# Mutating a minibinder against a DUF4783 domain-containing protein

The target is a DUF4783 domain-containing protein from Bacteroidales.

Target sequence: MKCTLKPENMKSKIMAVTWMFLLLATVAYSQDVVQETSNAFRTGDTAKLVQVMSDKVQIILNGQQQQLAKDAAGKKLSDFFSRNKPASFSVIHQSQKGTSGYMIGQLKTQSGDFRVHCLIASNANKNKITQIRIEKL

Starting binder sequence: SEEEEEKIDELIEIMKDFLKKEGKEDQVELMEDIAQHPDVREEAVMMFINAYQDNPELRKKIEKVLQ

The two are predicted to dock like this:
Amino acid sequence: MKCTLKPENMKSKIMAVTWMFLLLATVAYSQDVVQETSNAFRTGDTAKLVQVMSDKVQIILNGQQQQLAKDAAGKKLSDFFSRNKPASFSVIHQSQKGTSGYMIGQLKTQSGDFRVHCLIASNANKNKITQIRIEKL
Amino acid sequence: SEEEEEKIDELIEIMKDFLKKEGKEDQVELMEDIAQHPDVREEAVMMFINAYQDNPELRKKIEKVLQ
């Protein structure tokens, strides 16, 4: 058991700490997308939602489906939030397996409540939103 | 109703089989998890049906169940 630190051992210690940080970042990576999405709905942060969208995303608003580029989807969501200012957002159920996941939540707004579904799938080792569904309750 | 629950079970199995053929094993695991949550499983399986609705063979199988 050796507890002494020498200058020649500093590179080995830095590498060990570095790989531990990389491991922690890898584990937290997929959870960050669900949490960021939930926080974005809670605050109406459309820019954050666009950052975590795939290049094309399926948007379903009150039964009307569109396949949109993420910037166009962002404009639809910005309009939605301007008409339905968020008061709170709660996650009802979520699951993640590998790089895929989904989230079901309830969005309370000044103009009424909505059920929100997000489907998350891998895109080049990054979890991205591929579907957002919003239905008035 | 018990009839609607049986239809949801069948939809889940159709989606699992489809996802296996597409090589989407992570999504097969999600579908198996969905099946264990009766409060949300209908709306959860519909997320995947909507995501793949452009596949004509899948749509035919889904429509057969819902008829």

All structures and binding effects here come from computation rather than experiment.

## E to D at position 29 and E to D at position 43

What happens when the binder's E29 and E43 are both shortened to D?

The mutant ranks lower than the starting design, which remains the reference. In helix 2, D29 still rests against target K97. In helix 3, D43 keeps the salt bridge to target R115 and gains a backbone hydrogen bond with R133, but loses the packing on I104 and the hydrogen bond to H117. It also lies near the negative charge of target E135, so position 43 seems the likelier cause.

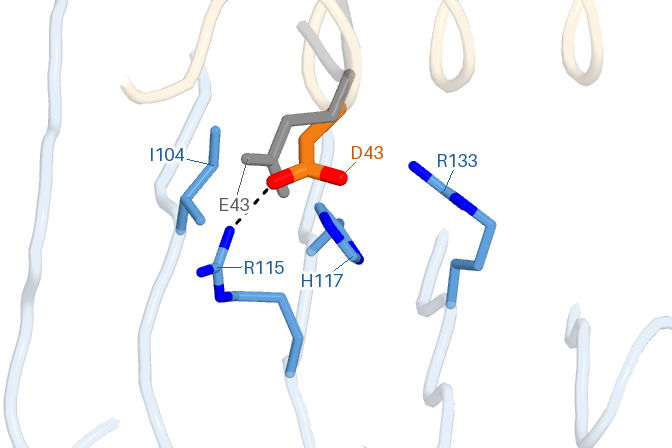
E to D at position 43, with the old side chain gray, the new one orange, and target I104, R115, H117 and R133 blue. The close-ups each come from a single predicted structure, whose polar contacts are dashed; the discussion ignores those that don't recur across predictions.

## Q to H at position 27 and F to Y at position 48

How does the binder fare with H replacing Q27 and Y replacing F48?

Predicted binding is weaker, and neither mutation is kept. Q27 only grazes target S100, whereas H27 packs against it and forms a hydrogen bond. Y48 lies on target L119, as F48 does. Binder D26, however, loses its hydrogen bond to the backbone of target T99, which may outweigh the gain next door.

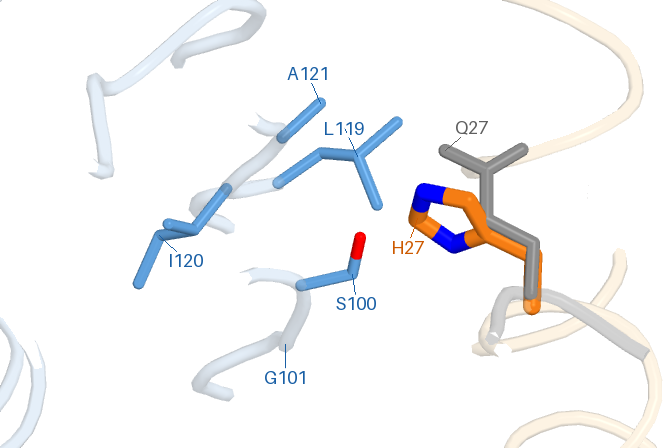
Q to H at position 27, with target S100, G101 and L119.

## R to A at position 41 and M to L at position 47

What follows when helix 3 takes A in place of R41 and L in place of M47?

This mutant ranks higher and becomes the reference. Position 41 has no lasting contact with the target as either residue. M47 packs against target Y102, I104 and H117; L47 gives up I104 but adds C118, L119 and Q131, keeping the backbone hydrogen bond with Q131. Binder E43 also gains a backbone hydrogen bond with target R133. The branched L plausibly fits these strands better, though A41 may contribute too.

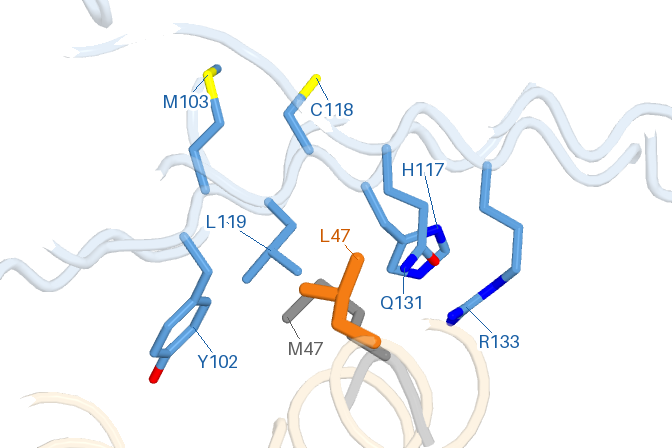
M to L at position 47, with target Y102, H117, C118, L119 and Q131.

## L to H at position 47 and Q to N at position 53

Does exchanging the binder's L47 for H and Q53 for N help or hurt?

The pair is expected to hurt badly. N53 preserves the loop's hydrogen bond to target Q65. H47 hydrogen-bonds to target Q131 but no longer packs against Y102 or C118. Binder E43 also loses its bond with target R133, and binder N50 leaves target I60. A polar ring appears to be a poor substitute for L on this partly hydrophobic patch.

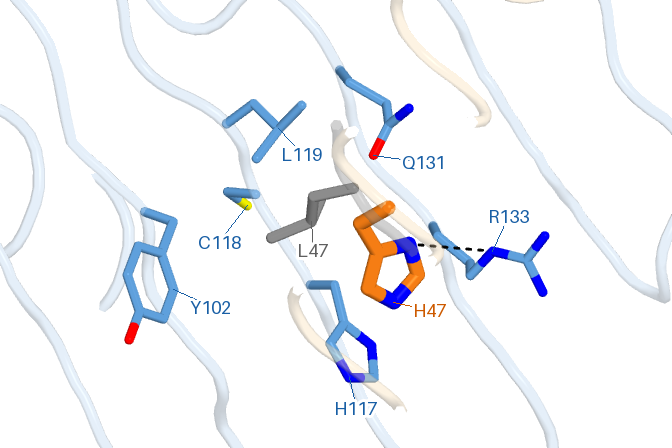
L to H at position 47, with target Y102, H117, L119 and Q131.

## D to P at position 26 and L to Y at position 30

What if helix 2 carries P instead of D26 and Y instead of L30?

By the model, the mutant is far less likely to bind, and it cannot be placed reliably on the target. In the reference, D26 hydrogen-bonds to target T99, while L30 nestles among target S95 to K97 and S100 to Y102. P lacks the hydrogen-bonding groups of D, and Y may be too bulky for its site; either could be responsible.

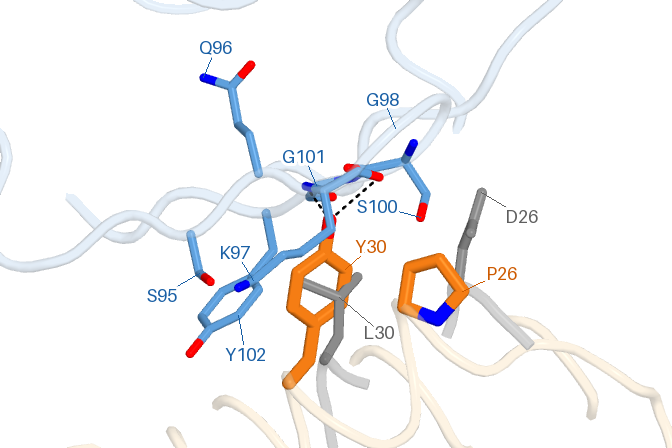
L to Y at position 30 and D to P at position 26, with target S95, K97, G98 and Y102.

## E to W at position 43 and A to K at position 44

How does the design rank when its neighbors E43 and A44 become W and K?

It ranks far lower, with no dependable bound structure. E43 ties the reference to target R115, H117 and R133 through a salt bridge and hydrogen bonds, and the small A44 sits against target Y102. W cannot make the salt bridge, and a long, charged K probably crowds Y102.

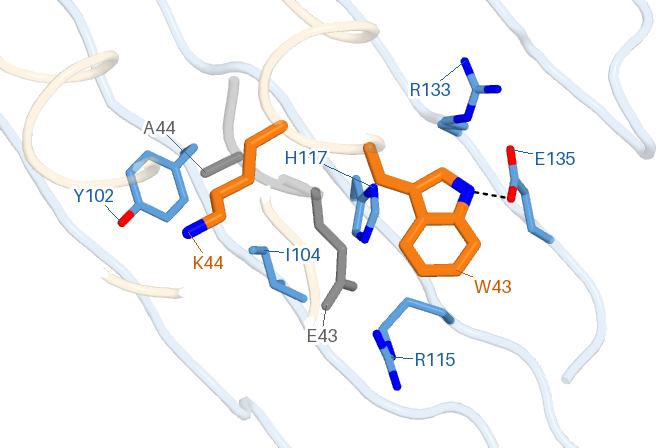
E to W at position 43 and A to K at position 44, with target Y102, R115, H117 and R133.

## I to E at position 34 and N to H at position 50

What is the effect of putting E at the binder's I34 and H at its N50?

Predicted binding is much weaker, and the binder's placement becomes uncertain. I34 ordinarily leans on target Y102, where a charge is probably costly to bury. N50 links to target Q58, I60 and Q131, an arrangement the larger H may not reproduce. The two effects cannot be separated.

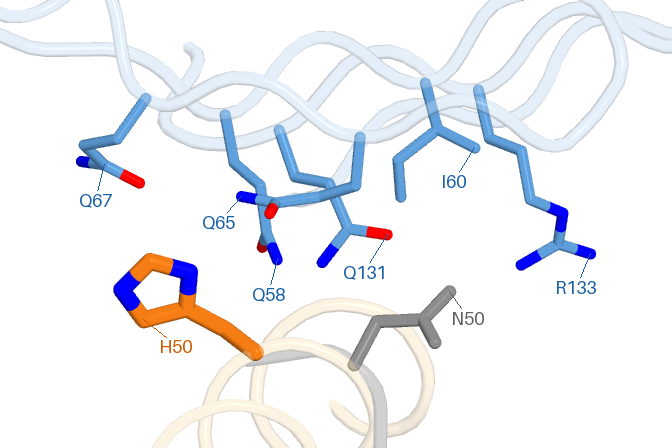
N to H at position 50, overlaid on the reference pose, with target Q58, I60 and Q131.

## V to N at position 40 and N to Q at position 50

Where does a mutant with N for V40 and Q for N50 stand?

It ranks far below the reference, and the model settles on no trustworthy complex. V40, in a binder loop, covers target H93 and I104, so N puts a polar group where hydrophobic packing was. Q50 retains an amide, but its extra carbon could misalign the hydrogen bond to target Q131.

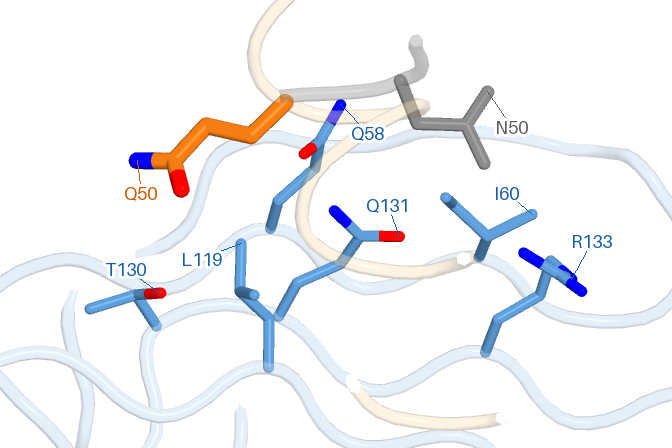
N to Q at position 50, overlaid on the reference pose, with target Q58, I60 and Q131.

## L to T at position 30 and L to N at position 47

What comes of turning the binder's L30 into T and its L47 into N?

These mutations are expected to hurt greatly. T30 hydrogen-bonds to target S100 but packs only against Y102. N47 hydrogen-bonds to target R133 but packs only against H117. Binder E43 and N50 also lose their packing on target I104 and I60, respectively. The new polar bonds apparently cannot repay so much lost nonpolar contact.

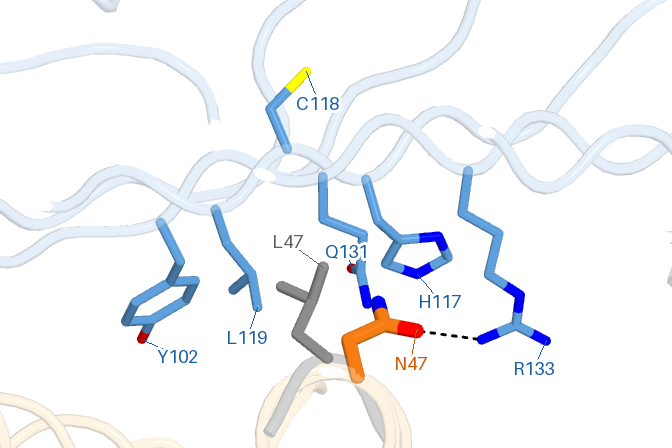
L to N at position 47, with target Y102, H117, Q131 and R133.

## L to Y at position 30 and F to V at position 48

Suppose the binder's L30 grows to Y while its F48 shrinks to V: what then?

The mutant is much less likely to bind, by the model, and has no reliable docked position. V probably cannot span target Y102 and L119 as F48 does. Both mutants with Y30 so far lack a clear pose, which suggests the ring fits poorly, although each has a second mutation.

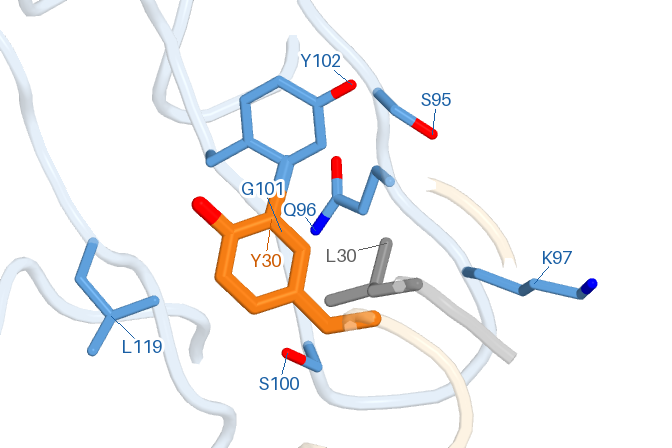
L to Y at position 30, with target S95, K97, S100 and Y102.

## I to V at position 34 and F to M at position 48

How do two hydrophobic swaps, V for I34 and M for F48, affect the binder?

Predicted binding falls sharply. V34 still meets target Y102, but M48 loses that residue and only brushes L119. Binder E43 loses its bond with target R133, and binder N50 its contact with target I60. The missing aromatic ring at position 48 looks like the main cost.

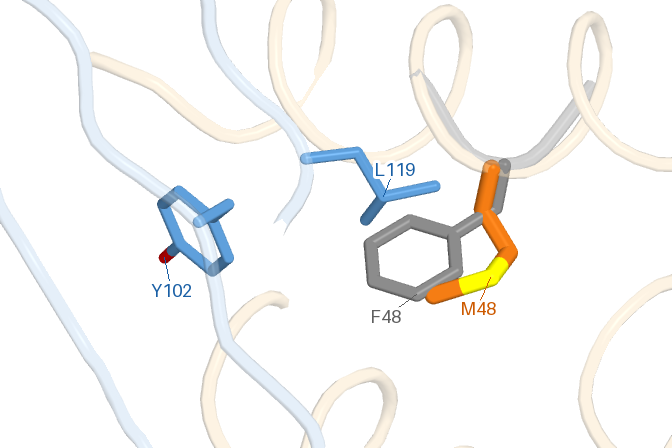
F to M at position 48, with target Y102 and L119.

## M to W at position 46 and L to Y at position 47

What happens when helix 3 receives W at M46 and Y at L47?

The design ranks far lower. M46 just skims target R133, and W46 finds no stable contact. Y47 keeps most partners of L47, trading target C118 for R133, yet binder N50 loses target Q58 and I60, and binder E43 loses its bond with R133. The larger side chains may disturb how the helix sits.

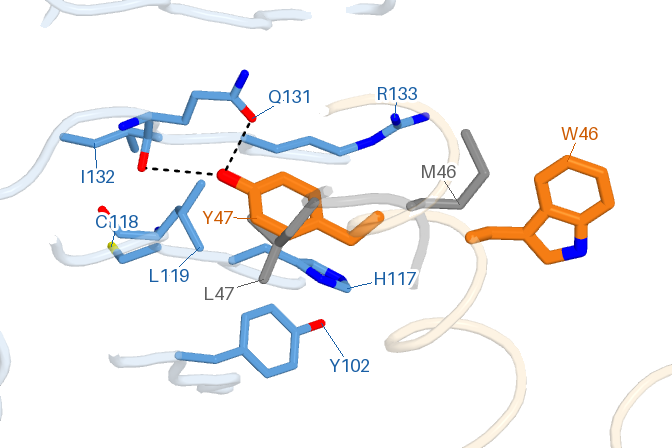
L to Y at position 47 and M to W at position 46, with target Y102, H117, Q131 and R133.

## L to M at position 30 and F to Y at position 48

How does the binder respond to M in place of L30 and Y in place of F48?

Predicted binding is stronger, and the mutant becomes the reference, retaining A41 and L47. M30 packs against target S95, Q96, K97 and Y102 but releases S100 and G101. Y48 leaves target Y102, stays on L119 and hydrogen-bonds to S100. Binder D26 stops packing on target K97 and G98.

Y48 makes no such bond in the earlier, lower-ranked mutant, where H27 engages S100. Its value may therefore depend on its neighbors, and the gain here belongs to the pair.

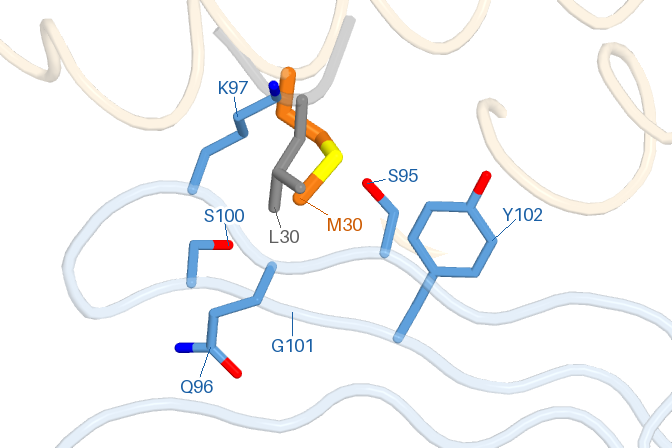
L to M at position 30, with target S95, Q96, K97 and Y102.

## E to A at position 29 and L to Y at position 47

What results from trimming the binder's E29 to A and enlarging its L47 to Y?

This combination is expected to hurt severely, leaving no convincing bound arrangement. A probably cannot reach target K97 as E29 does. Y47 again accompanies a large drop, consistent with too much bulk beside target H117 and L119, though it is not tested alone.

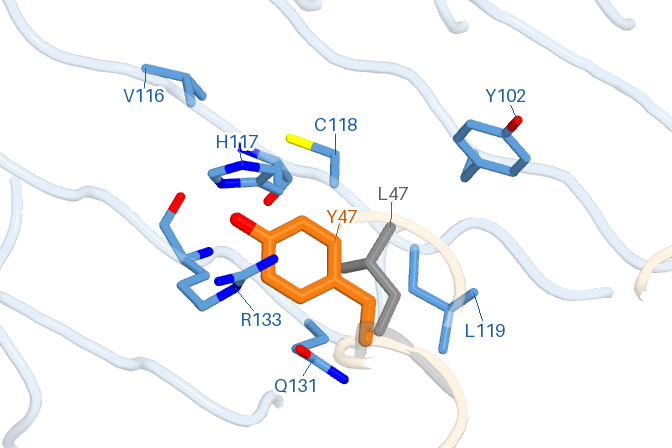
L to Y at position 47, overlaid on the reference pose, with target Y102, H117, C118 and L119.

## M to R at position 30 and D to A at position 33

Is binding more or less likely with R for M30 and A for D33?

The model makes it far less likely and cannot position the binder with confidence. R30 would bring a positive charge close to target K97. A33 removes the acidic side chain that hydrogen-bonds to target S95 and lies along K97. Both could loosen the hold of helix 2 on this strand.

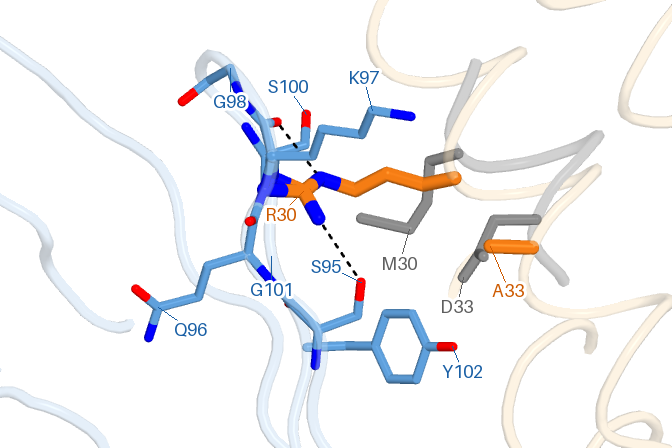
M to R at position 30 and D to A at position 33, with target S95, K97 and Y102.

## Q to N at position 36 and A to P at position 51

What do N at the binder's Q36 and P at its A51 do?

Predicted binding is about the same, and the reference stays. Neither residue at position 36 engages the target steadily, and P51, like A51, only grazes target Q58, L119 and Q131. Binder N50 adds packing on Q131. P often disrupts helices, but may be tolerated here because helix 3 is ending.

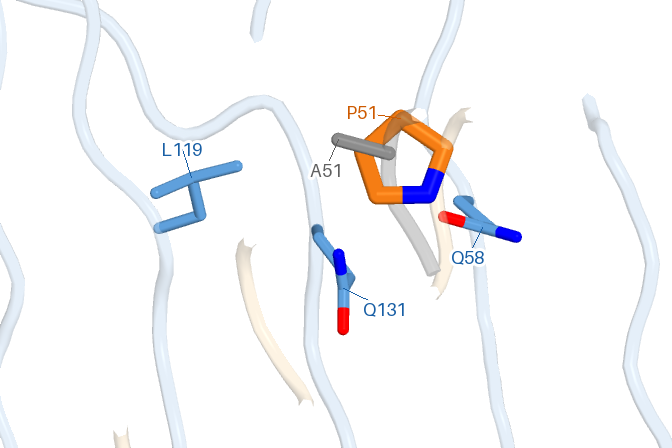
A to P at position 51, with target Q58, L119 and Q131.

## A to V at position 44 and L to V at position 47

How does the binder rank with V replacing both A44 and L47?

It ranks much lower. V44 still touches target Y102, but the shorter V47 loses packing on Y102, C118 and Q131. Binder I34 and H37 also lose target Y102 and H93, while binder D33 trades its bond to target S95 for a salt bridge with K97. Such scattered changes suggest that the binder shifts on the strands.

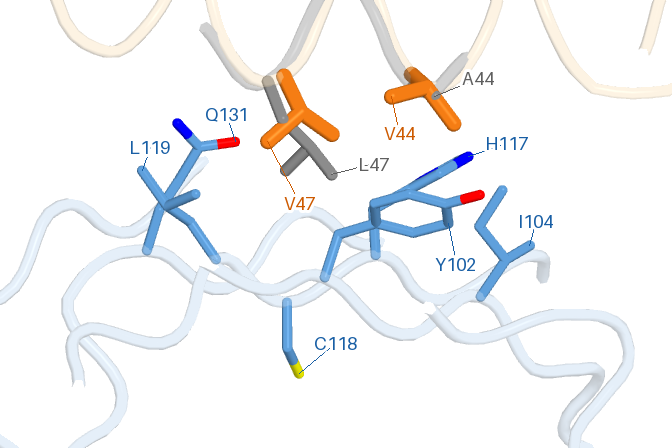
L to V at position 47 and A to V at position 44, with target Y102, H117, C118 and L119.

## M to I at position 30 and E to D at position 43

What is the outcome when the binder's M30 becomes I and its E43 becomes D?

Predicted binding is weaker. I30 gains target S100 but loses S95 and Q96, and binder Y48 moves its hydrogen bond from target S100 to the backbone of G101. As before, D43 keeps the salt bridge with target R115, loses I104 and the hydrogen bond to H117, and sits near E135. The repetition suggests that length matters here as well as charge.

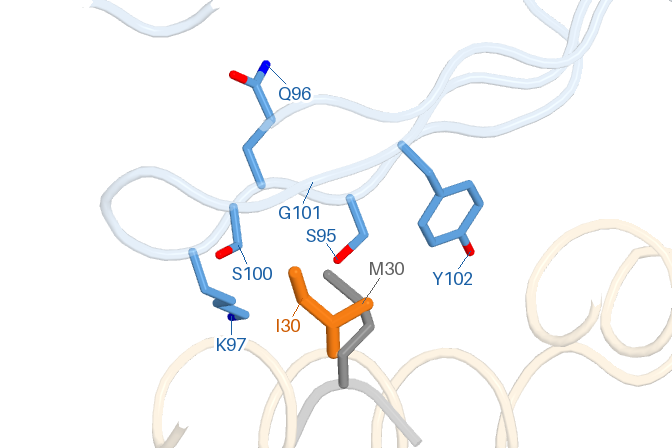
M to I at position 30, with target S95, Q96, K97, S100 and Y102.

## The design and what the target wants

The best design overall carries L to M at position 30, R to A at position 41, M to L at position 47 and F to Y at position 48. It ranks far higher than the start, with a confidently predicted interface.

Final binder sequence: SEEEEEKIDELIEIMKDFLKKEGKEDQVEMMEDIAQHPDVAEEAVMLYINAYQDNPELRKKIEKVLQ

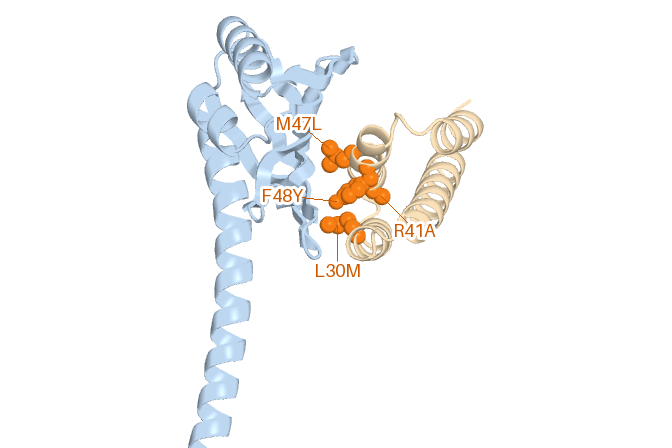
The final complex, with the target pale blue, the binder pale orange and side chains that differ from the start as orange spheres.

The predictions favor a binder that lays helices 2 and 3 across the target's strands, with nonpolar side chains gathered around target Y102. They prefer L at binder position 47, M or L at 30, and an aromatic ring at 48, where Y paired with M30 reaches target S100. Binder I34, V40 and a small A44 complete the packing.

Around this center, they favor binder E43 for target R115 and H117, D26 for target T99, D33 for target S95, and N50 for target Q58, I60 and Q131.

They disfavor aromatic or polar replacements at 30 and 47, shortening at 43 or 47, loss of the ring at 48, and charges at 34 or 44. Because the mutations come in pairs, these preferences are inferences, but throughout, a new hydrogen bond seldom makes up for lost packing.